A methionine on a strand of the target, an AsnC family transcriptional regulator from an Anaerolineae bacterium, marks a site where that strand runs beside a helix. The binder has 71 residues. All structures and outcomes here are computed, and none has been tested by experiment.

Target: MDELDRRILQLLQEDGRTPFTQLAKKIGLSETAVRFRYKNLVEQGVVRTVSIVDPYALDFQAPALIHIAVEAGQLEAVARQVADLPETAYLIGTLGPYDLLAEVYCRNLKHLSELVTQRIQAIPGVRSTATSMVAQVYKLSYRWSPSPEET

Starting binder: SFLEEFEEFLDFMLDNLGSPEQKKKFQKAYDKALKKRPKGNFTVTLDAPDAFMELELYPKGFDLKYEKKNQ

This is the structural model for those sequences.
């Protein structure tokens, strides 16, 4: 990944809908070159363009963080099954008393309780869970670096 | 309020566990611990045949652990 790729990524972090023609103008490349670079970045798993939607606007009123402890040798199988749940928006492995941390969006508190007790805990290899309900969302974005300065 | 929402979640979790008697015992212990909450950390447990549930009450928060018992 070179400096031109980094500029493409920075511009797309600011506006993921920036047309390839506009990216090309800003970077000083052809549209074909930008399209090729973007395709390679996607294939390498460096970038993924998606919309971030406010879950409360879609009536997902019960956001939560779920720590999951997993039996030895079961981590990858459990992680795959938790990741496949439509409620799971984010899933990472952690070091400590728990092995996985899932960010989930449920419609209501009954849905959350069923997700924990009937679905996650039903996965073979799940030993225990610890649920923290979200009280407030202060940031819902994966823009973790500053946008480029506008010229 | 967040406390009211948490207590509703707790009720749903309790409805999936234990007997009515265990639910009453847990609720009584929870009410007692909630009154003491500003003074420290408290733990309330439910130990049912098929699952274990543990609520940790902090001065400004809650953490609910649920563990299915292996058969």
């Amino acid at each position: 990944m070179d400096e031109l790729d980094r500029r493409i990524l920075q511009l797309l972090q600011e506006d993921g809908r920036t047309p390839f023609t506009q990216l090309a103008k800003k970077i000083g490349l052809s549209e074909t070159a930008v399209r090729f670079r973007y395709k390679n970045l996607v294939e390498q798993g460096v970038v993924r363009t998606v919309s971030i939607v406010d879950p409360y606007a879609l009536d997902f009123q019960a956001p939560a963080l779920i720590h999951i402890a997993v039996e030895a040798g079961q981590l990858e199988a459990v992680a795959r099954q938790v990741a496949d749940l439509p409620e799971t928006a984010y899933l990472i492995g952690t070091l400590g008393p728990y092995d996985l941390l899932a960010e989930v969006y449920c419609r209501n508190l009954k849905h959350l309780s069923e997700l924990v007790t009937q679905r996650i805990q039903a996965i073979p290899g799940v030993r225990s869970t610890a649920t923290s309900m979200v009280a407030q969302v202060y940031k819902l974005s994966y823009r973790w670096s500053p946008s480029p300065e506008e010229t | 309020s967040f406390l009211e929402e948490f207590e509703e979640f707790l009720d749903f979790m309790l409805d999936n566990l234990g007997s009515p008697e265990q639910k009453k015992k847990f609720q009584k212990a929870y009410d007692k611990a909630l009154k003491k909450r500003p003074k420290g950390n408290f733990t309330v447990t439910l130990d049912a045949p098929d699952a274990f549930m543990e609520l940790e009450l902090y001065p400004k928060g809650f953490d609910l652990k649920y563990e299915k018992k292996n058969q």

Initially, the binder's first helix lays Phe2, Phe6, Phe9, Phe12 and Met13 across a target surface that includes Leu109, Ser113 and Met133. Its third strand pairs with the target's backbone at Thr129 and Thr131. Each round edits the parent sequence, meaning the best design so far.

## Round 1

Q: Does Phe6Tyr + Tyr66Phe reduce predicted binding?

A: No, it roughly holds, though the pose is too uncertain to describe. The edits add a hydroxyl to the helix ring touching target Met133 and remove one from the strand ring against target Val116, Thr117 and Gln121. The parent sequence stays.

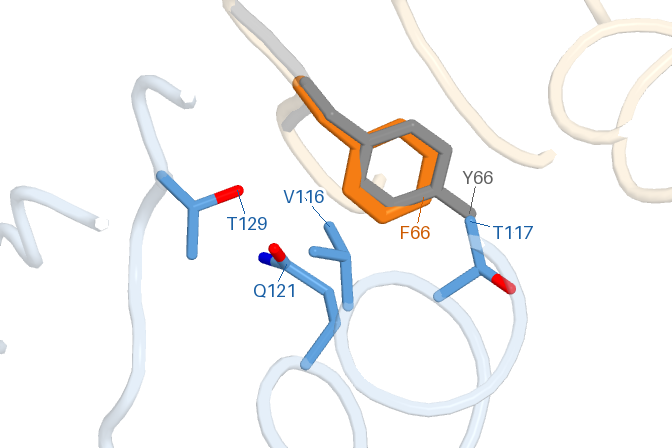
Tyr66Phe near target Val116, Thr117, Gln121 and Thr129, with the old side chain gray, the new one orange and target residues blue. Dashes in these pictures mark polar contacts in a single prediction; the text follows the consensus of the predictions, so the two can differ.

## Round 2

Q: Is Phe2Trp favourable for predicted binding?

A: It is neutral. The larger ring, at the start of the binder's helix, keeps target Met133 but leaves Ala135, while binder Phe62 gains target Thr131. Either aromatic side chain seems to serve, and Phe2 stays.

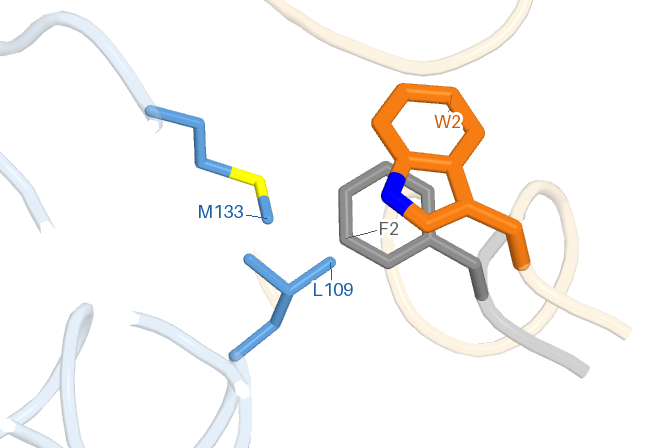
Phe2Trp near target Leu109 and Met133, with the old binder laid onto the new pose.

## Round 3

Q: Does Phe12Val + Lys65Thr loosen the modelled hold on the target?

A: No, the modelled hold becomes firmer. On the helix, Phe12 lay against target Leu109 and Lys110, whereas Val12 meets Ser113, and neighbouring Met13 gains target Val116. Strand position 65 only grazes the target either way, and binder Tyr66 loses a hydrogen bond to target Gln121. A smaller side chain may let the helix settle closer, but threonine also suits strands, so neither edit can claim the credit. Both are carried forward.

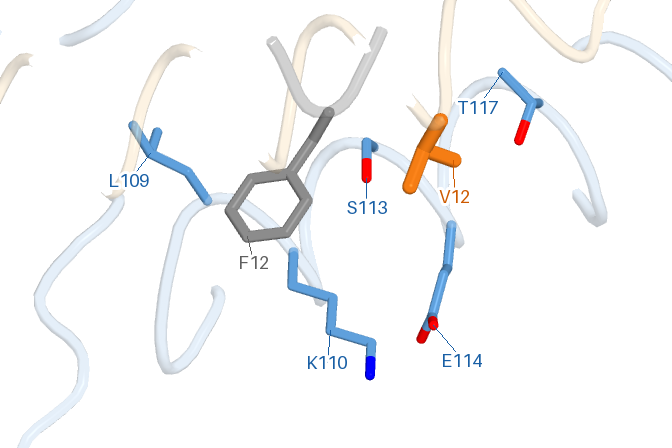
Phe12Val near target Leu109, Lys110, Ser113, Glu114 and Thr117.

## Round 4

Q: Could Asp63His + Leu64Met boost binding?

A: Yes, the prediction improves. Both strand positions keep their hydrogen bonds, His63 to target Ser132 and Met64 to the backbone of target Thr131. Binder Phe62 shifts from target Leu109 to Leu112, and binder Lys68 stops resting against target Gln121. These small changes do not explain the gain. Both edits join the parent sequence.

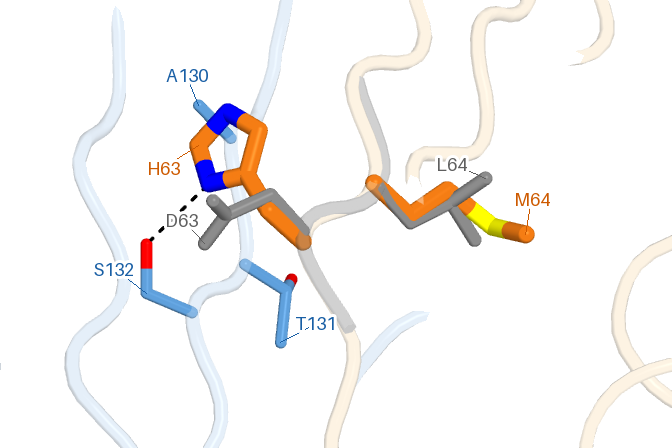
Asp63His + Leu64Met beside target Ala130, Thr131 and Ser132.

## Round 5

Q: Does Glu5Gln + Gly61Pro reduce predicted affinity?

A: Yes, greatly, and no reliable pose emerges. Helix residue Glu5 only brushed target Leu109, as strand residue Gly61 did target Met133. Proline restricts the backbone and lacks an amide hydrogen, so it may distort the strand, though the lost charge at position 5 could also matter. Both edits are dropped.

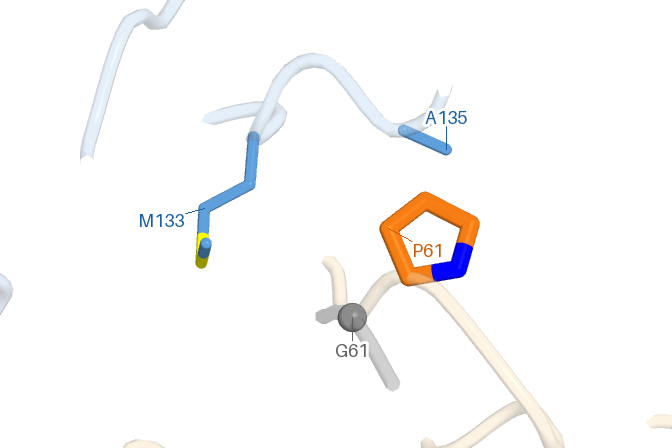
Gly61Pro near target Met133 and Ala135.

## Round 6

Q: Does Phe9Gln + Phe62Gly weaken binding in the model?

A: Yes, severely, leaving the pose uncertain. From the helix, Phe9 covered target Leu109, Leu112 and Ser113. From the strand, Phe62 covered target Leu112, Thr131 and Met133, also pairing with the Met133 backbone. A polar amide and a glycine probably leave this greasy patch poorly filled. The parent sequence stands.

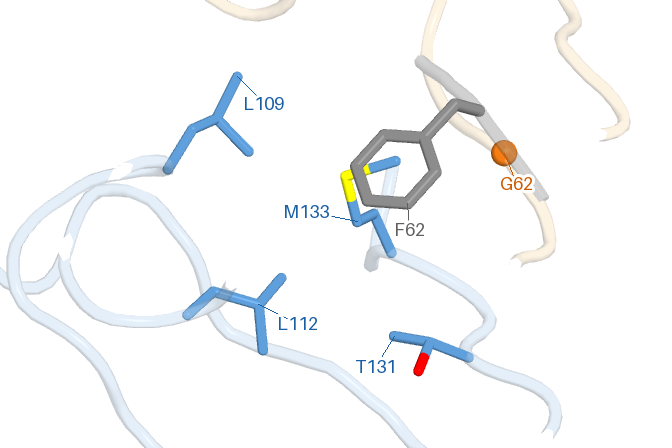
Phe62Gly near target Leu109, Leu112, Thr131 and Met133.

## Round 7

Q: Is Gly18Leu a favourable change for binding?

A: Yes, it is predicted to be strongly favourable. Neither residue steadily touches the target from this loop position, but the neighbours change. Binder Leu17 now rests against target Thr117 and Gln121, and binder Asn16 moves its hydrogen bond from Gln121 to Thr117, while Phe62 loses target Leu112. Leucine favours helical shapes more than glycine does, so it may steady the end of the preceding helix. The edit is carried forward.

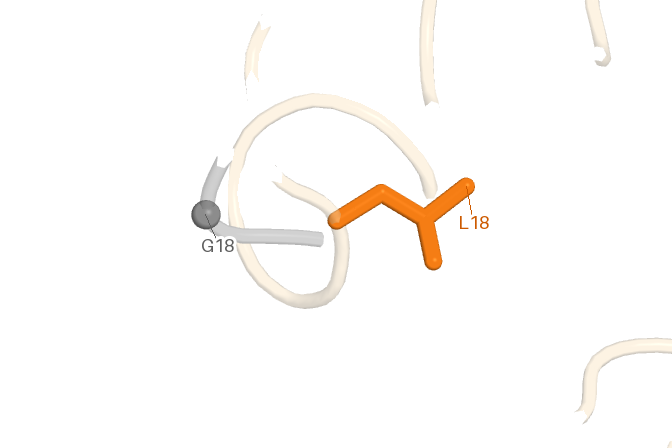
Gly18Leu, with no target residue close enough to draw.

## Round 8

Q: Does Phe9Ile reduce how well the binder is expected to hold on?

A: Yes, the expected hold is reduced. Isoleucine keeps target Leu109 and Ser113 but exchanges Leu112 for Lys110. Along the helix, Val12 loses target Ser113 and Met13 loses target Val116. Contacts gained elsewhere, including binder Phe62 with target Leu112, do not compensate. The shorter, branched side chain probably fills this space less well than a ring, and Phe9 stays.

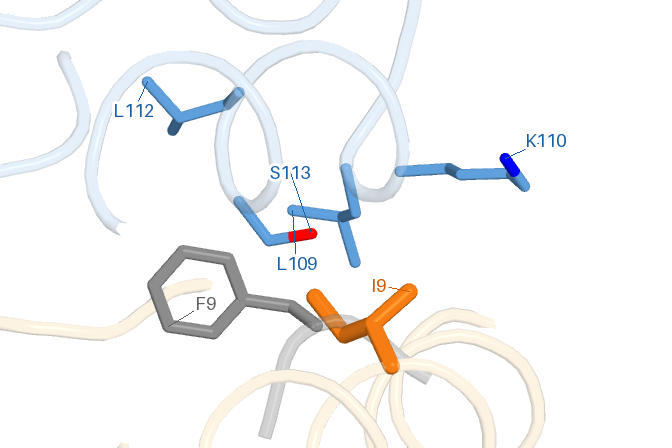
Phe9Ile near target Leu109, Lys110, Leu112 and Ser113.

## Round 9

Q: Could Phe62Leu + Glu67Arg strengthen binding?

A: No, predicted binding stays level. Leu62 keeps target Leu109, Met133 and the backbone pairing, losing Thr131. Further along the strand, Arg67 still touches target Ser128 but gives up the salt bridge to target Arg127. That bridge seems dispensable in this combination. Neither edit is kept.

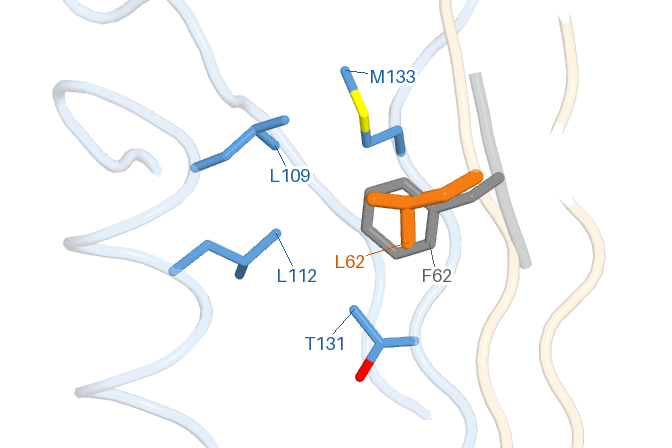
Phe62Leu near target Leu109, Leu112, Thr131 and Met133.

## Round 10

Q: Does Phe2Leu lower computed affinity?

A: Yes, it lowers it. Phe2 reached target Leu109 and Met133, whereas leucine makes no lasting contact, and binder Phe62 loses target Thr131. Since tryptophan was tolerated, this end of the helix seems to need the reach and broad face of an aromatic ring. Phe2 is retained.

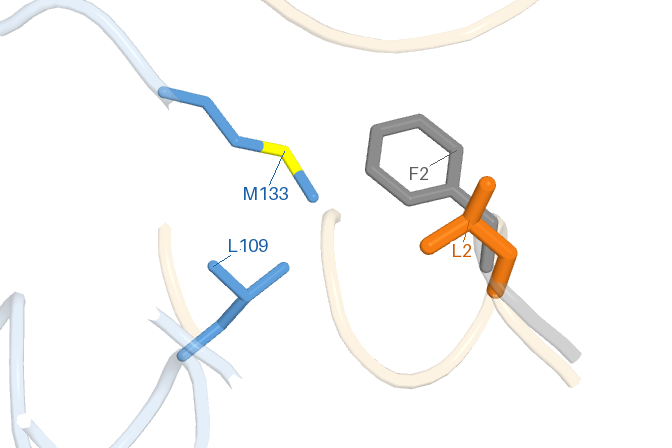
Phe2Leu near target Leu109 and Met133.

## Round 11

Q: Does Gln71His reduce binding?

A: No, predicted binding holds. The binder's terminal residue has no steady contact in either form. Binder Asn70 gains a hydrogen bond to target Glu71, without evident benefit, and the parent sequence is unchanged.

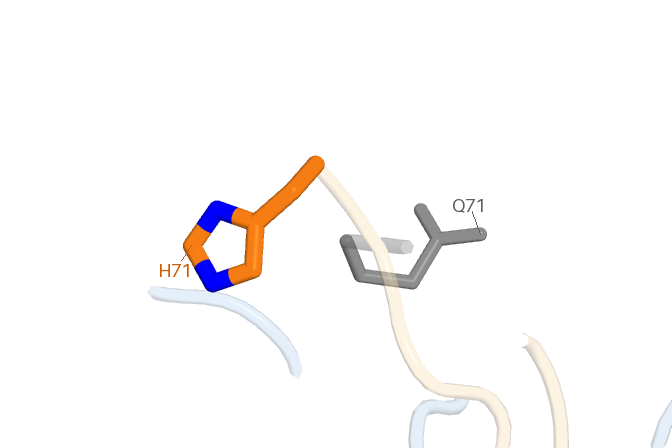
Gln71His, with the old binder laid onto the new pose and no target residue close enough to draw.

## Round 12

Q: Is His63Tyr + Tyr66Arg favourable?

A: No, it is predicted to be unfavourable. Tyr63 lies against target Ala130 and Ser132 but loses histidine's hydrogen bond to Ser132. Arg66 keeps the backbone pairing with target Thr129 and hydrogen-bonds to target Gln121, where the ring used to rest. Either strand edit could be responsible, and new contacts from binder Thr65 and Lys68 do not offset the cost. Both edits are discarded.

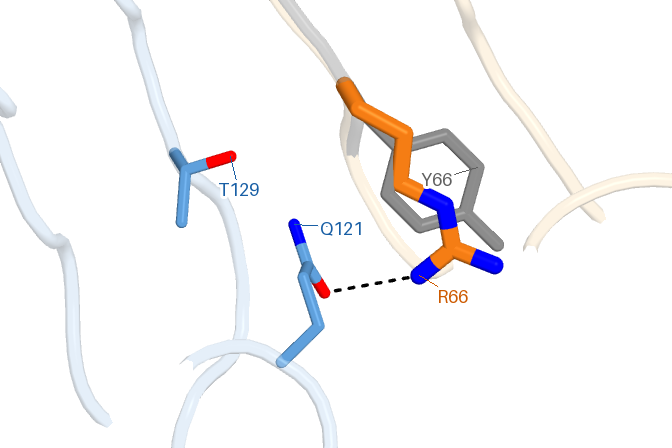
Tyr66Arg near target Gln121 and Thr129.

## Round 13

Q: Does Met13Ile + Leu17Gln loosen the binder's hold?

A: Yes, the modelled hold weakens. Ile13 keeps target Ser113 and Thr117 but misses Val116. Gln17 still touches Thr117 and swaps its packing against target Gln121 for a hydrogen bond, while binder Asn16 loses its bond to Thr117. The two helices may fit better with methionine's reach and leucine's nonpolar surface. The parent sequence stays.

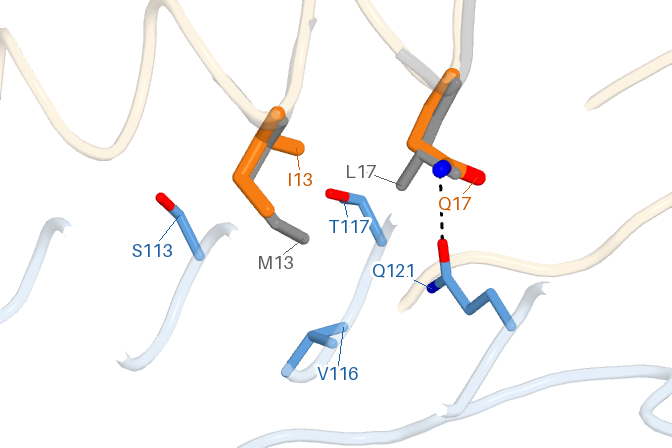
Met13Ile + Leu17Gln near target Ser113, Val116, Thr117 and Gln121.

## Round 14

Q: Could Phe62Tyr boost binding?

A: No, predicted binding falls sharply. Tyrosine still touches target Thr131 and Met133, but loses Leu109 and the backbone hydrogen bond to Met133. Leucine kept both in round 9, which suggests that the added hydroxyl is too polar or too bulky here and displaces the strand. Phe62 stays.

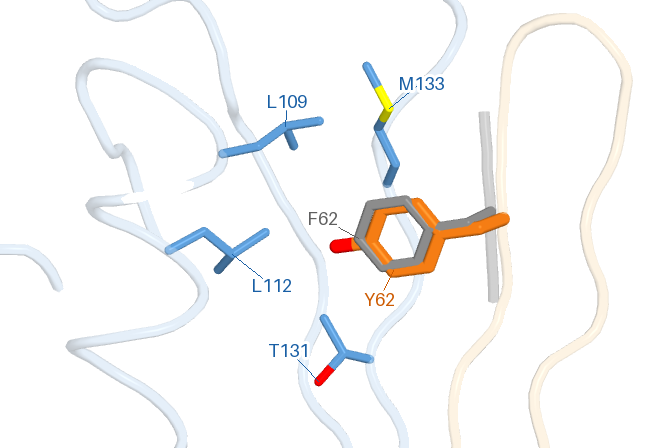
Phe62Tyr near target Leu109, Leu112, Thr131 and Met133.

## Round 15

Q: Does Leu17Glu + Tyr66Gln reduce expected affinity?

A: Yes, by a large margin. Glu17 keeps target Thr117 and Gln66 keeps its pairing with target Thr129, but neither lies against target Gln121 any longer. Binder Asn16 and Lys68 also lose hydrogen bonds, to target Thr117 and Val126 respectively. As in rounds 12 and 13, more polar side chains seem poorly suited to covering Gln121, though none was tried alone. Both edits are dropped.

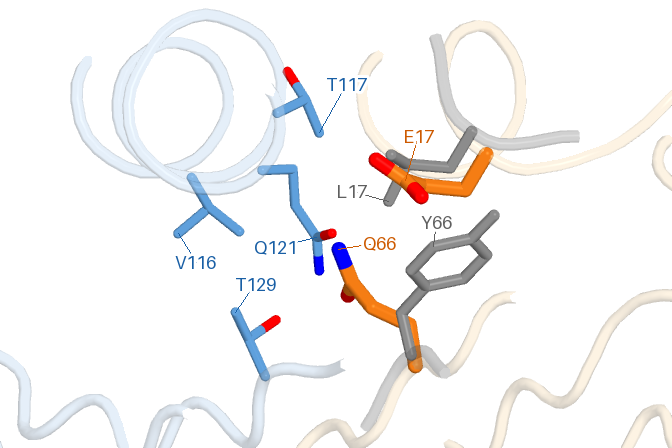
Leu17Glu + Tyr66Gln near target Val116, Thr117, Gln121 and Thr129.

## Round 16

Q: Does Phe2Leu + Phe6Tyr weaken predicted binding?

A: Yes, it weakens it. Leu2 again loses target Leu109 and Met133, and binder Phe62 loses target Thr131. One helical turn along, Tyr6 reaches both Leu109 and Met133, where Phe6 only skimmed Leu109. As Phe2Leu alone was also worse, the tyrosine apparently cannot replace the missing ring. Neither edit is kept.

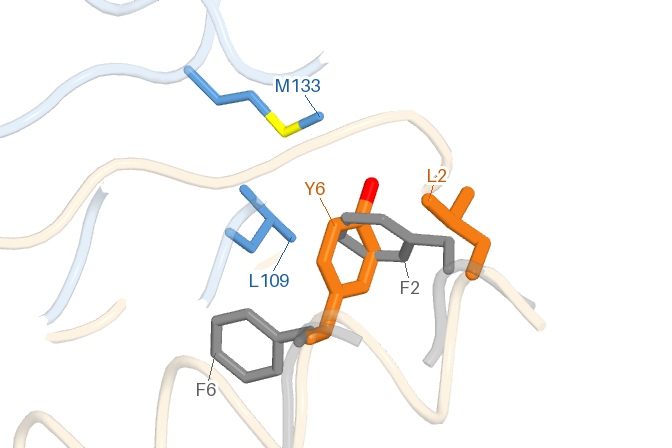
Phe2Leu + Phe6Tyr near target Leu109 and Met133.

## The best design

The best design is the parent sequence from round 7, carrying Phe12Val + Gly18Leu + Asp63His + Leu64Met + Lys65Thr. It is predicted to bind far better than the start, with a confidently modelled interface.

Final binder: SFLEEFEEFLDVMLDNLLSPEQKKKFQKAYDKALKKRPKGNFTVTLDAPDAFMELELYPKGFHMTYEKKNQ

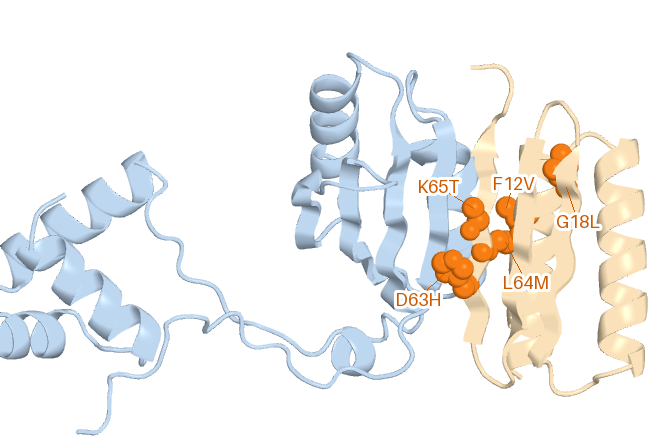
The final complex, with the target pale blue, the binder pale orange and side chains that differ from the start as orange spheres.

## What the target wants

The predictions favour covering target Leu109, Leu112 and Met133 with an aromatic residue at binder position 2, phenylalanine at 9 and a nonpolar side chain at 62, either phenylalanine or perhaps leucine. Along the target's helix, they favour Val12, Met13, a hydrogen bond from Asn16, and Leu17 with Tyr66 against target Gln121. Leucine at binder position 18 helps, apparently indirectly.

The binder's strand should stay paired through positions 62, 64, 66 and 68 with target Met133, Thr131, Thr129 and Arg127, with His63 bonding to target Ser132.

The predictions argue against leucine at binder position 2, isoleucine at 9 and especially tyrosine at 62. Less certainly, since these came in paired edits, they disfavour proline at 61, glycine at 62, isoleucine at 13, tyrosine at 63, and glutamine or charged replacements at 9, 17 and 66.